# Mutating a minibinder against a DUF1877 domain-containing protein

The surface this binder covers on its target, a DUF1877 domain-containing protein, is built mostly from loops. They present methionine, leucine and aromatic side chains, interspersed with backbone groups, a threonine and an acidic glutamate. The 79-residue minibinder lays its second helix across this surface, while its first helix adds contacts at one side.

Target sequence: MSMIGNLLRVTKSELEEYLKDSSLLEDKIYDDETENENLVDIDKSWDGIIFLLTGQSLATAEHDLVRVLFSGQLIDEEQDLGYGPAHYLTPEQVAELNSEISTITIADLKQKFNPEKMTELEVYPTIWDEGDDAFDYVADGFSTLQNVFADATKNGEAIITFLN

Starting binder sequence: SIYARIIRMLEIEIEVLKAELEPVRERRRRRQRRAERGEGDEEDEEEDAEDLELQEMLEDQIAFLALLVFLNRHALARQ

Computed backbone of the complex, before any changes:
Amino acid sequence: MSMIGNLLRVTKSELEEYLKDSSLLEDKIYDDETENENLVDIDKSWDGIIFLLTGQSLATAEHDLVRVLFSGQLIDEEQDLGYGPAHYLTPEQVAELNSEISTITIADLKQKFNPEKMTELEVYPTIWDEGDDAFDYVADGFSTLQNVFADATKNGEAIITFLN
Amino acid sequence: SIYARIIRMLEIEIEVLKAELEPVRERRRRRQRRAERGEGDEEDEEEDAEDLELQEMLEDQIAFLALLVFLNRHALARQ
Repeated sequence: MSMIGNLLRVTKSELEEYLKDSSLLEDKIYDDETENENLVDIDKSWDGIIFLLTGQSLATAEHDLVRVLFSGQLIDEEQDLGYGPAHYLTPEQVAELNSEISTITIADLKQKFNPEKMTELEVYPTIWDEGDDAFDYVADGFSTLQNVFADATKNGEAIITFLN
Repeated sequence: SIYARIIRMLEIEIEVLKAELEPVRERRRRRQRRAERGEGDEEDEEEDAEDLELQEMLEDQIAFLALLVFLNRHALARQ
């Protein structure tokens, strides 16, 4: 089984609807009849991204940038989309986080890459002995995430994140 | 608090799973070294496929428990 990270851009109005009725979010995510252009997956890169941004594993991370994927603001704490409930960021929070991450370069991330420590901390998935290939994989996921935040900021959108 | 107790229980279970994961990883490393020496065979490949599946299951469980630790820490901070 794999744990796949997802980001869904939604309007503020849509976010408010999902907060009132989380089943609408589940329908949106798993509706086979609709291609969801605003749903982007970053595969298994989510934990590596958190480590590169914070220097810590998710279990111990206290850094504000954890919020890019795990804000702790839950749509419905009783809903399970695969590996737990969805987290949300308001449009204002998205814009704030975008201003923080838009200046982070691949070179900045490379300076944080530490395969020995990431292996020791059990950063998911355990690919870190693959060296530059593992870094490129996580860096590609970060670039995708960075673009989602930029697009959402431009459109005044919220972001919903979840693992499935 | 209840959240602090839950966090402690989750951290203990993570350590149990790490201890279960280590022998799986050691077996896989041993087979990799055999293969690099040209000594691997079909049985090694079959056993490694089973151990890879087990390793991935244990890694998934550890990752999910780490997420639960995060959520409980977040809930604790809000209390």

All structures and binding effects described here come from computational prediction, and none has been measured. Each step mutates the working design, the best one so far, and is compared with it.

## Step 1: L to E at position 21 and F to V at position 64

Binder L21, in the first helix, only grazes target E122, while F64, in the second, rests against target M3 and Y83. The double mutant ranks worse and is set aside.

V64 reaches the same partners with a smaller side chain, and binder L67 now touches target Y83. Both E21 and binder E59 lie near the negative charge of target E122. Repulsion, reduced hydrophobic surface or both could account for the loss.

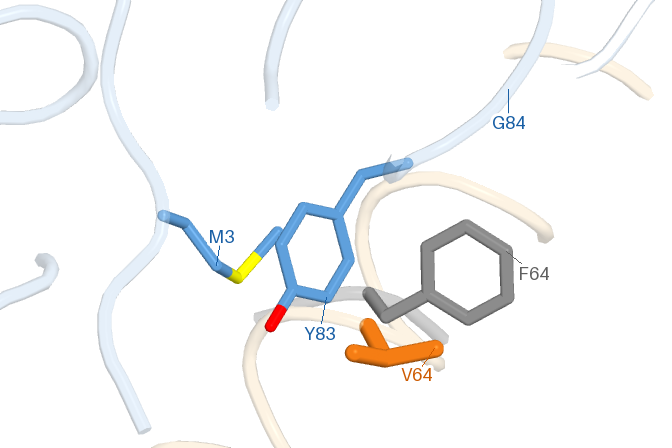
F to V at position 64, with the old side chain in gray, the new one in orange, and target M3, Y83 and G84 in blue. Each close-up shows one of several predicted models, with close polar atoms joined by dashes; only those that persist from model to model count as bonds in the text.

## Step 2: A to E at position 66

Binder A66, on the second helix, sits against target A59. The mutation is computed to be strongly unfavorable, so alanine stays.

Glutamate still touches A59, so the contacts alone do not explain the drop. One possibility is that its carboxylate sheds water near the acidic target E122 without finding a compensating partner.

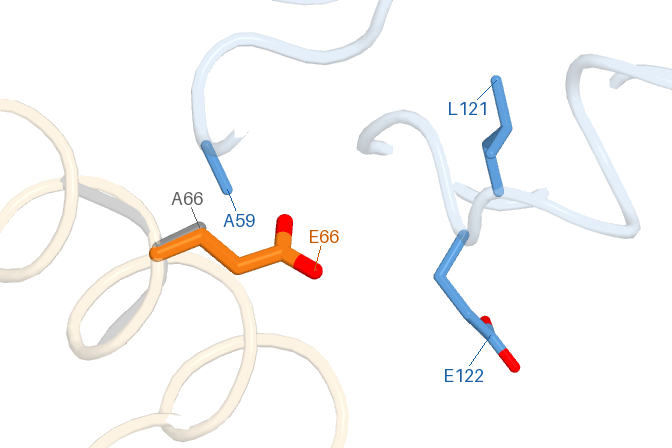
A to E at position 66, with target A59, L121 and E122.

## Step 3: F to S at position 64 and L to K at position 67

Binder F64 contacts target M3 and Y83, and L67, one helical turn along, lies against target L58 and F70. This pair ranks far worse and is discarded.

The binder can no longer be placed reliably on the target. Replacing two hydrophobic side chains with a small polar one and a charged one probably undermines the center of the interface, though their separate effects are unknown.

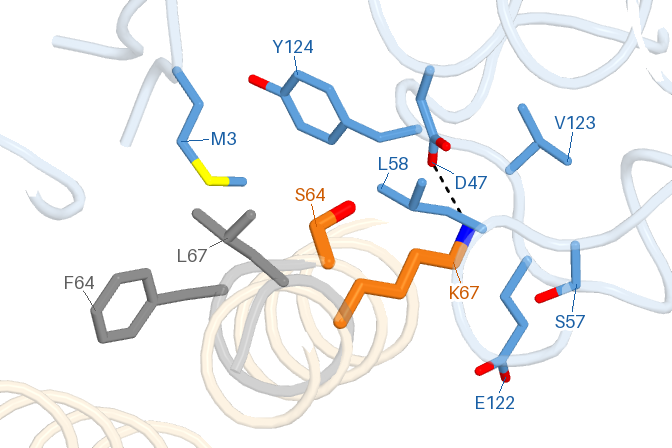
F to S at position 64 and L to K at position 67, with target residues including M3, L58 and Y124.

## Step 4: F to W at position 64 and A to Q at position 66

The ring of binder F64 meets target M3 and Y83, and the methyl group of A66 meets target A59. The result ranks better, and both mutations enter the working design.

W64 lies against target Y83 and G84, where the absence of a glycine side chain may leave room for a broad ring. Q66 keeps the A59 contact and hydrogen bonds to the backbone of target L121. Unlike glutamate, glutamine is neutral and can donate a hydrogen bond, which may explain their different fates here. Either mutation, or both, could supply the gain.

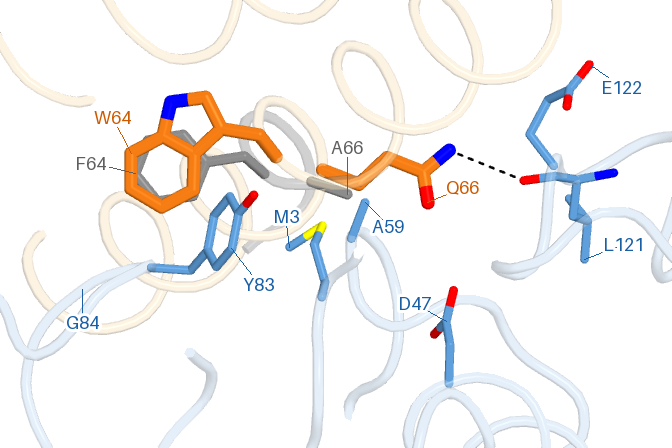
F to W at position 64 and A to Q at position 66, with target residues including A59, Y83, G84 and L121.

## Step 5: V to A at position 69

Binder V69, on the second helix, also leans on target A59. Shortening it is computed to be unfavorable, and valine is retained.

Alanine makes no lasting contact with the target, which suggests that a lone methyl group cannot span the gap.

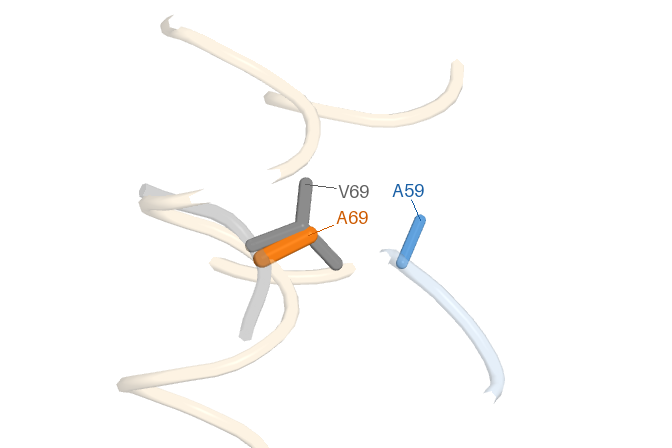
V to A at position 69, with target A59.

## Step 6: D to E at position 60

On the second helix, binder D60 touches target M1 and hydrogen bonds to target Y124. The mutation is computed to be favorable and is carried forward.

E60 rests against both target M1 and M3, and its hydrogen bond goes to target Y83. Binder Q66 also gains a hydrogen bond to the backbone of target E122. Since the charge is unchanged, the benefit probably comes from the reach of one extra methylene group.

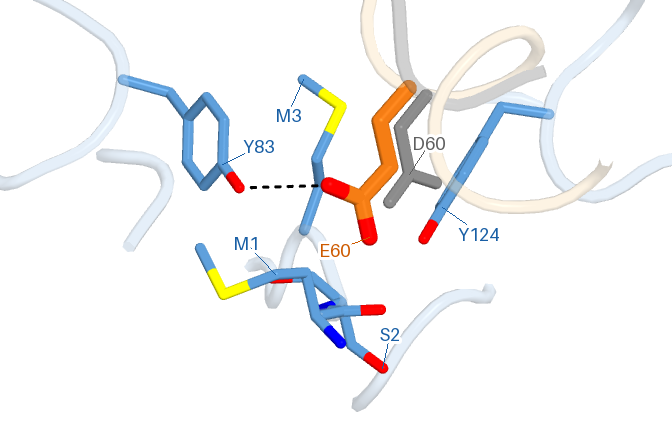
D to E at position 60, with target M1, S2, M3, Y83 and Y124.

## Step 7: K to A at position 18 and H to V at position 74

Binder K18, in the first helix, lies against target E122. H74, late in the second, touches target G72 and hydrogen bonds to the backbone of target S71. The variant ranks about the same, and neither mutation is kept.

A18 only brushes E122, and V74 keeps the G72 contact without the hydrogen bond. Binder Q66 loses its bond to E122, while binder R73 gains a salt bridge with target E62. These changes may offset one another, or each may matter little.

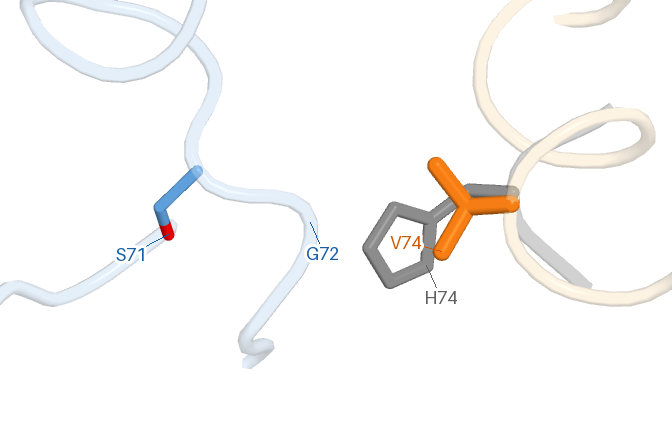
H to V at position 74, with target S71 and G72.

## Step 8: A to F at position 63

Binder A63 faces target M3 and Y124 from the second helix. With phenylalanine the design ranks far worse, so the mutation is rejected.

The prediction yields no dependable bound arrangement. Alanine probably fits where the helix passes close to the target, leaving no space for a ring, however hydrophobic the surroundings.

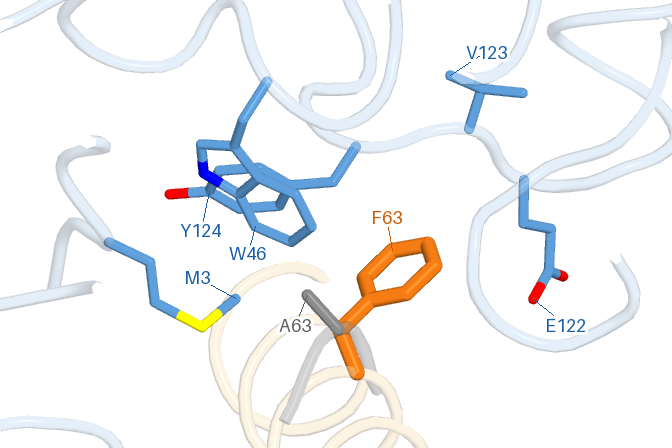
A to F at position 63, with target residues including M3, W46 and Y124.

## Step 9: K to A at position 18 and E to S at position 59

Binder K18 contacts target E122, and E59, on the second helix, touches and hydrogen bonds to target T126. The computed effect is roughly neutral, leaving the working design unchanged.

A18 still meets E122, but S59 scarcely reaches target Y124 and T126. Binder R25 and Q66 lose their hydrogen bonds to target T126 and E122, respectively. New contacts, from binder R25 to target T119 and binder A63 to target W46, may compensate.

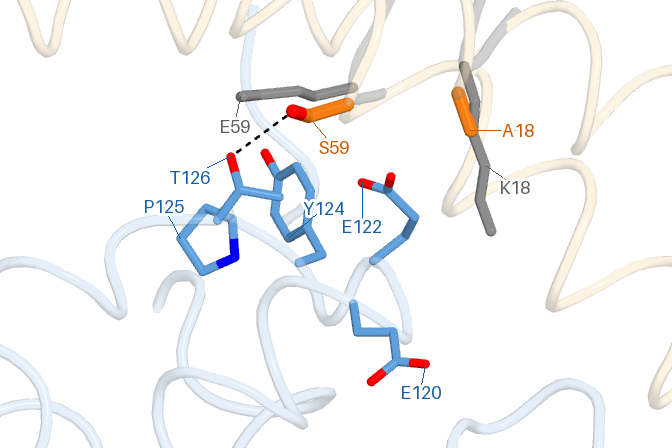
K to A at position 18 and E to S at position 59, with target residues including E122, Y124 and T126.

## Step 10: E to S at position 59

Here binder E59, with its hydrogen bond to target T126, is mutated alone. The ranking hardly moves, and glutamate stays.

Serine makes only glancing contacts. Target T126 loses its hydrogen bond from binder R25 but gains one from binder Q55, suggesting that this polar patch can exchange partners at little cost.

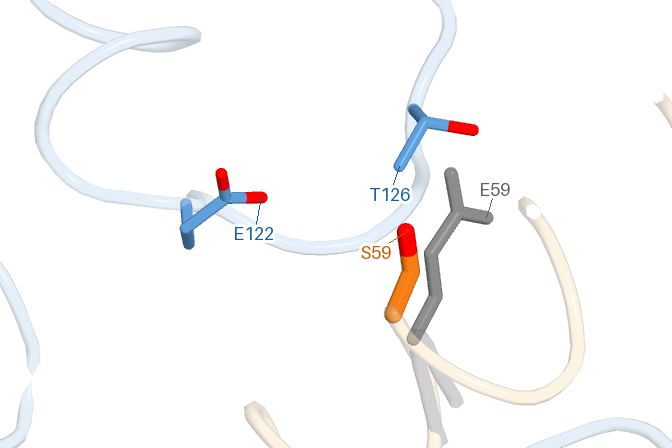
E to S at position 59, with target E122 and T126.

## Step 11: I to A at position 12 and E to D at position 60

Binder I12, in the first helix, has no persistent target contact, whereas E60 touches target M1 and M3 and hydrogen bonds to target Y83. Together the mutations rank worse and are dropped.

A12 likewise stays off the target. D60 only skims target M1, S2, M3 and Y124, and binder Q66 loses its bond to target E122. Shorter reach is a plausible cause, although removing isoleucine could also loosen the binder's own fold.

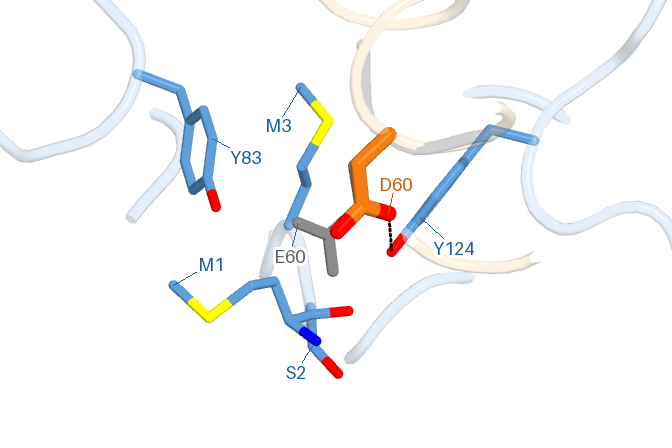
E to D at position 60, with target M1, S2, M3, Y83 and Y124.

## Step 12: V to T at position 69

The branched side chain of binder V69 rests on target A59. Threonine ranks about level with it and is not adopted.

T69 preserves the contact and has nearly the shape of valine. Taken with the alanine result, this suggests that size matters more here than strict hydrophobicity.

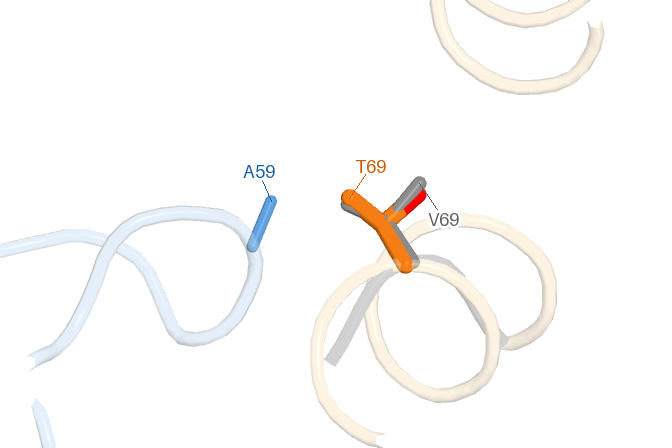
V to T at position 69, with target A59.

## Step 13: K to R at position 18 and A to I at position 63

Binder K18 sits beside target E122, and A63 against target M3 and Y124. The combination is computed to be highly unfavorable, and the working design stands.

R18 forms a salt bridge with E122, and I63 keeps alanine's partners. However, binder E60 loses contact with target M3, and binder R25 and Q66 lose their hydrogen bonds to target T126 and E122. Isoleucine may wedge the helix away, in keeping with the phenylalanine result, but this step does not isolate it.

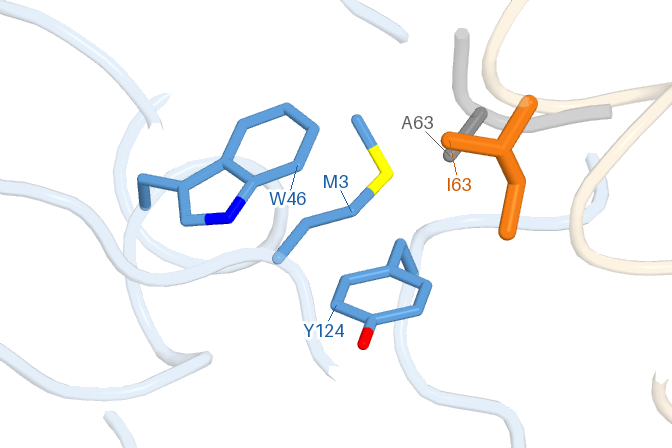
A to I at position 63, with target M3, W46 and Y124.

## Step 14: E to Q at position 13 and E to D at position 60

Binder E13, in the first helix, makes no regular contact with the target, while E60 engages target M1, M3 and Y83. This variant ranks worse and is not kept.

Q13 gains no contact. D60 returns to touching target M1 and hydrogen bonding to target Y124, and the bond from binder Q66 to target E122 disappears. Aspartate has now fared worse alongside two different mutations, which agrees with step 6 in pointing to side-chain length.

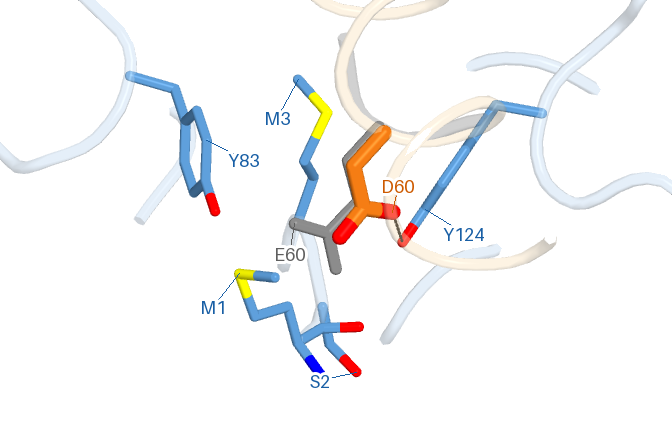
E to D at position 60, with target M1, S2, M3, Y83 and Y124.

## Step 15: H to E at position 74

Binder H74 hydrogen bonds to the backbone of target S71 and lies against target G72. The mutation is computed to be about neutral, so histidine remains.

E74 only grazes those residues, which implies that histidine's contacts add little to predicted binding.

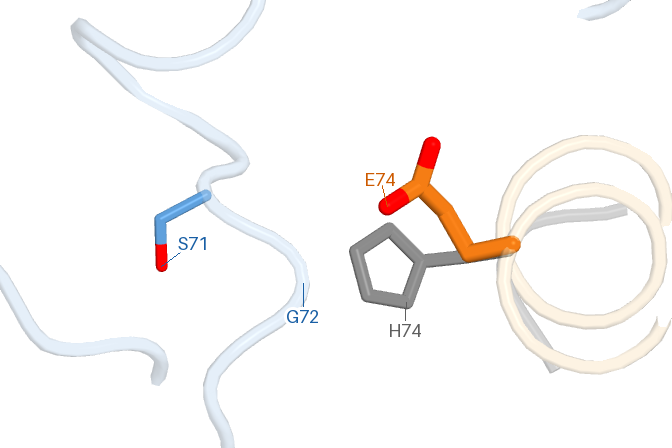
H to E at position 74, with target S71 and G72.

## The resulting design

The best design overall is the one from step 6, carrying D to E at position 60, F to W at position 64 and A to Q at position 66. It ranks far better than the start, and its interface is predicted with confidence.

Final binder sequence: SIYARIIRMLEIEIEVLKAELEPVRERRRRRQRRAERGEGDEEDEEEDAEDLELQEMLEEQIAWLQLLVFLNRHALARQ

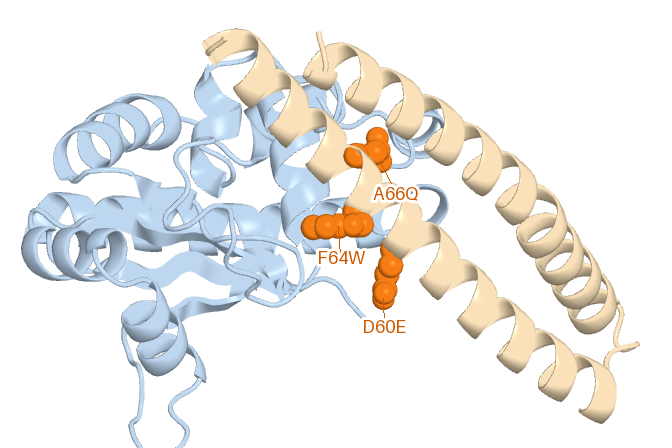
The whole final complex, with the target in pale blue, the binder in pale orange and the side chains that differ from the start as orange spheres.

## What this target wants from a binder

The predictions favor a closely fitting second helix with a hydrophobic center. Binder position 63 does best with a small alanine against target M3 and Y124. Position 60 prefers glutamate, long enough to reach target M3 and Y83. Tryptophan at 64 and a neutral, hydrogen-bonding glutamine at 66 are favored as a pair, and position 69 suits a side chain of valine's or threonine's size.

Binder L67 and F70 cover the hydrophobic patch around target L58 and F70, and binder R25 pairs with target E122, although none is tested alone. Positions 18, 59 and 74 appear more forgiving.

The predictions argue against bulk at 63, negative charge at 66, shorter side chains at 60 or 69, and making 64 and 67 polar together. Placing more acidic residues near target E122 also appears unfavorable.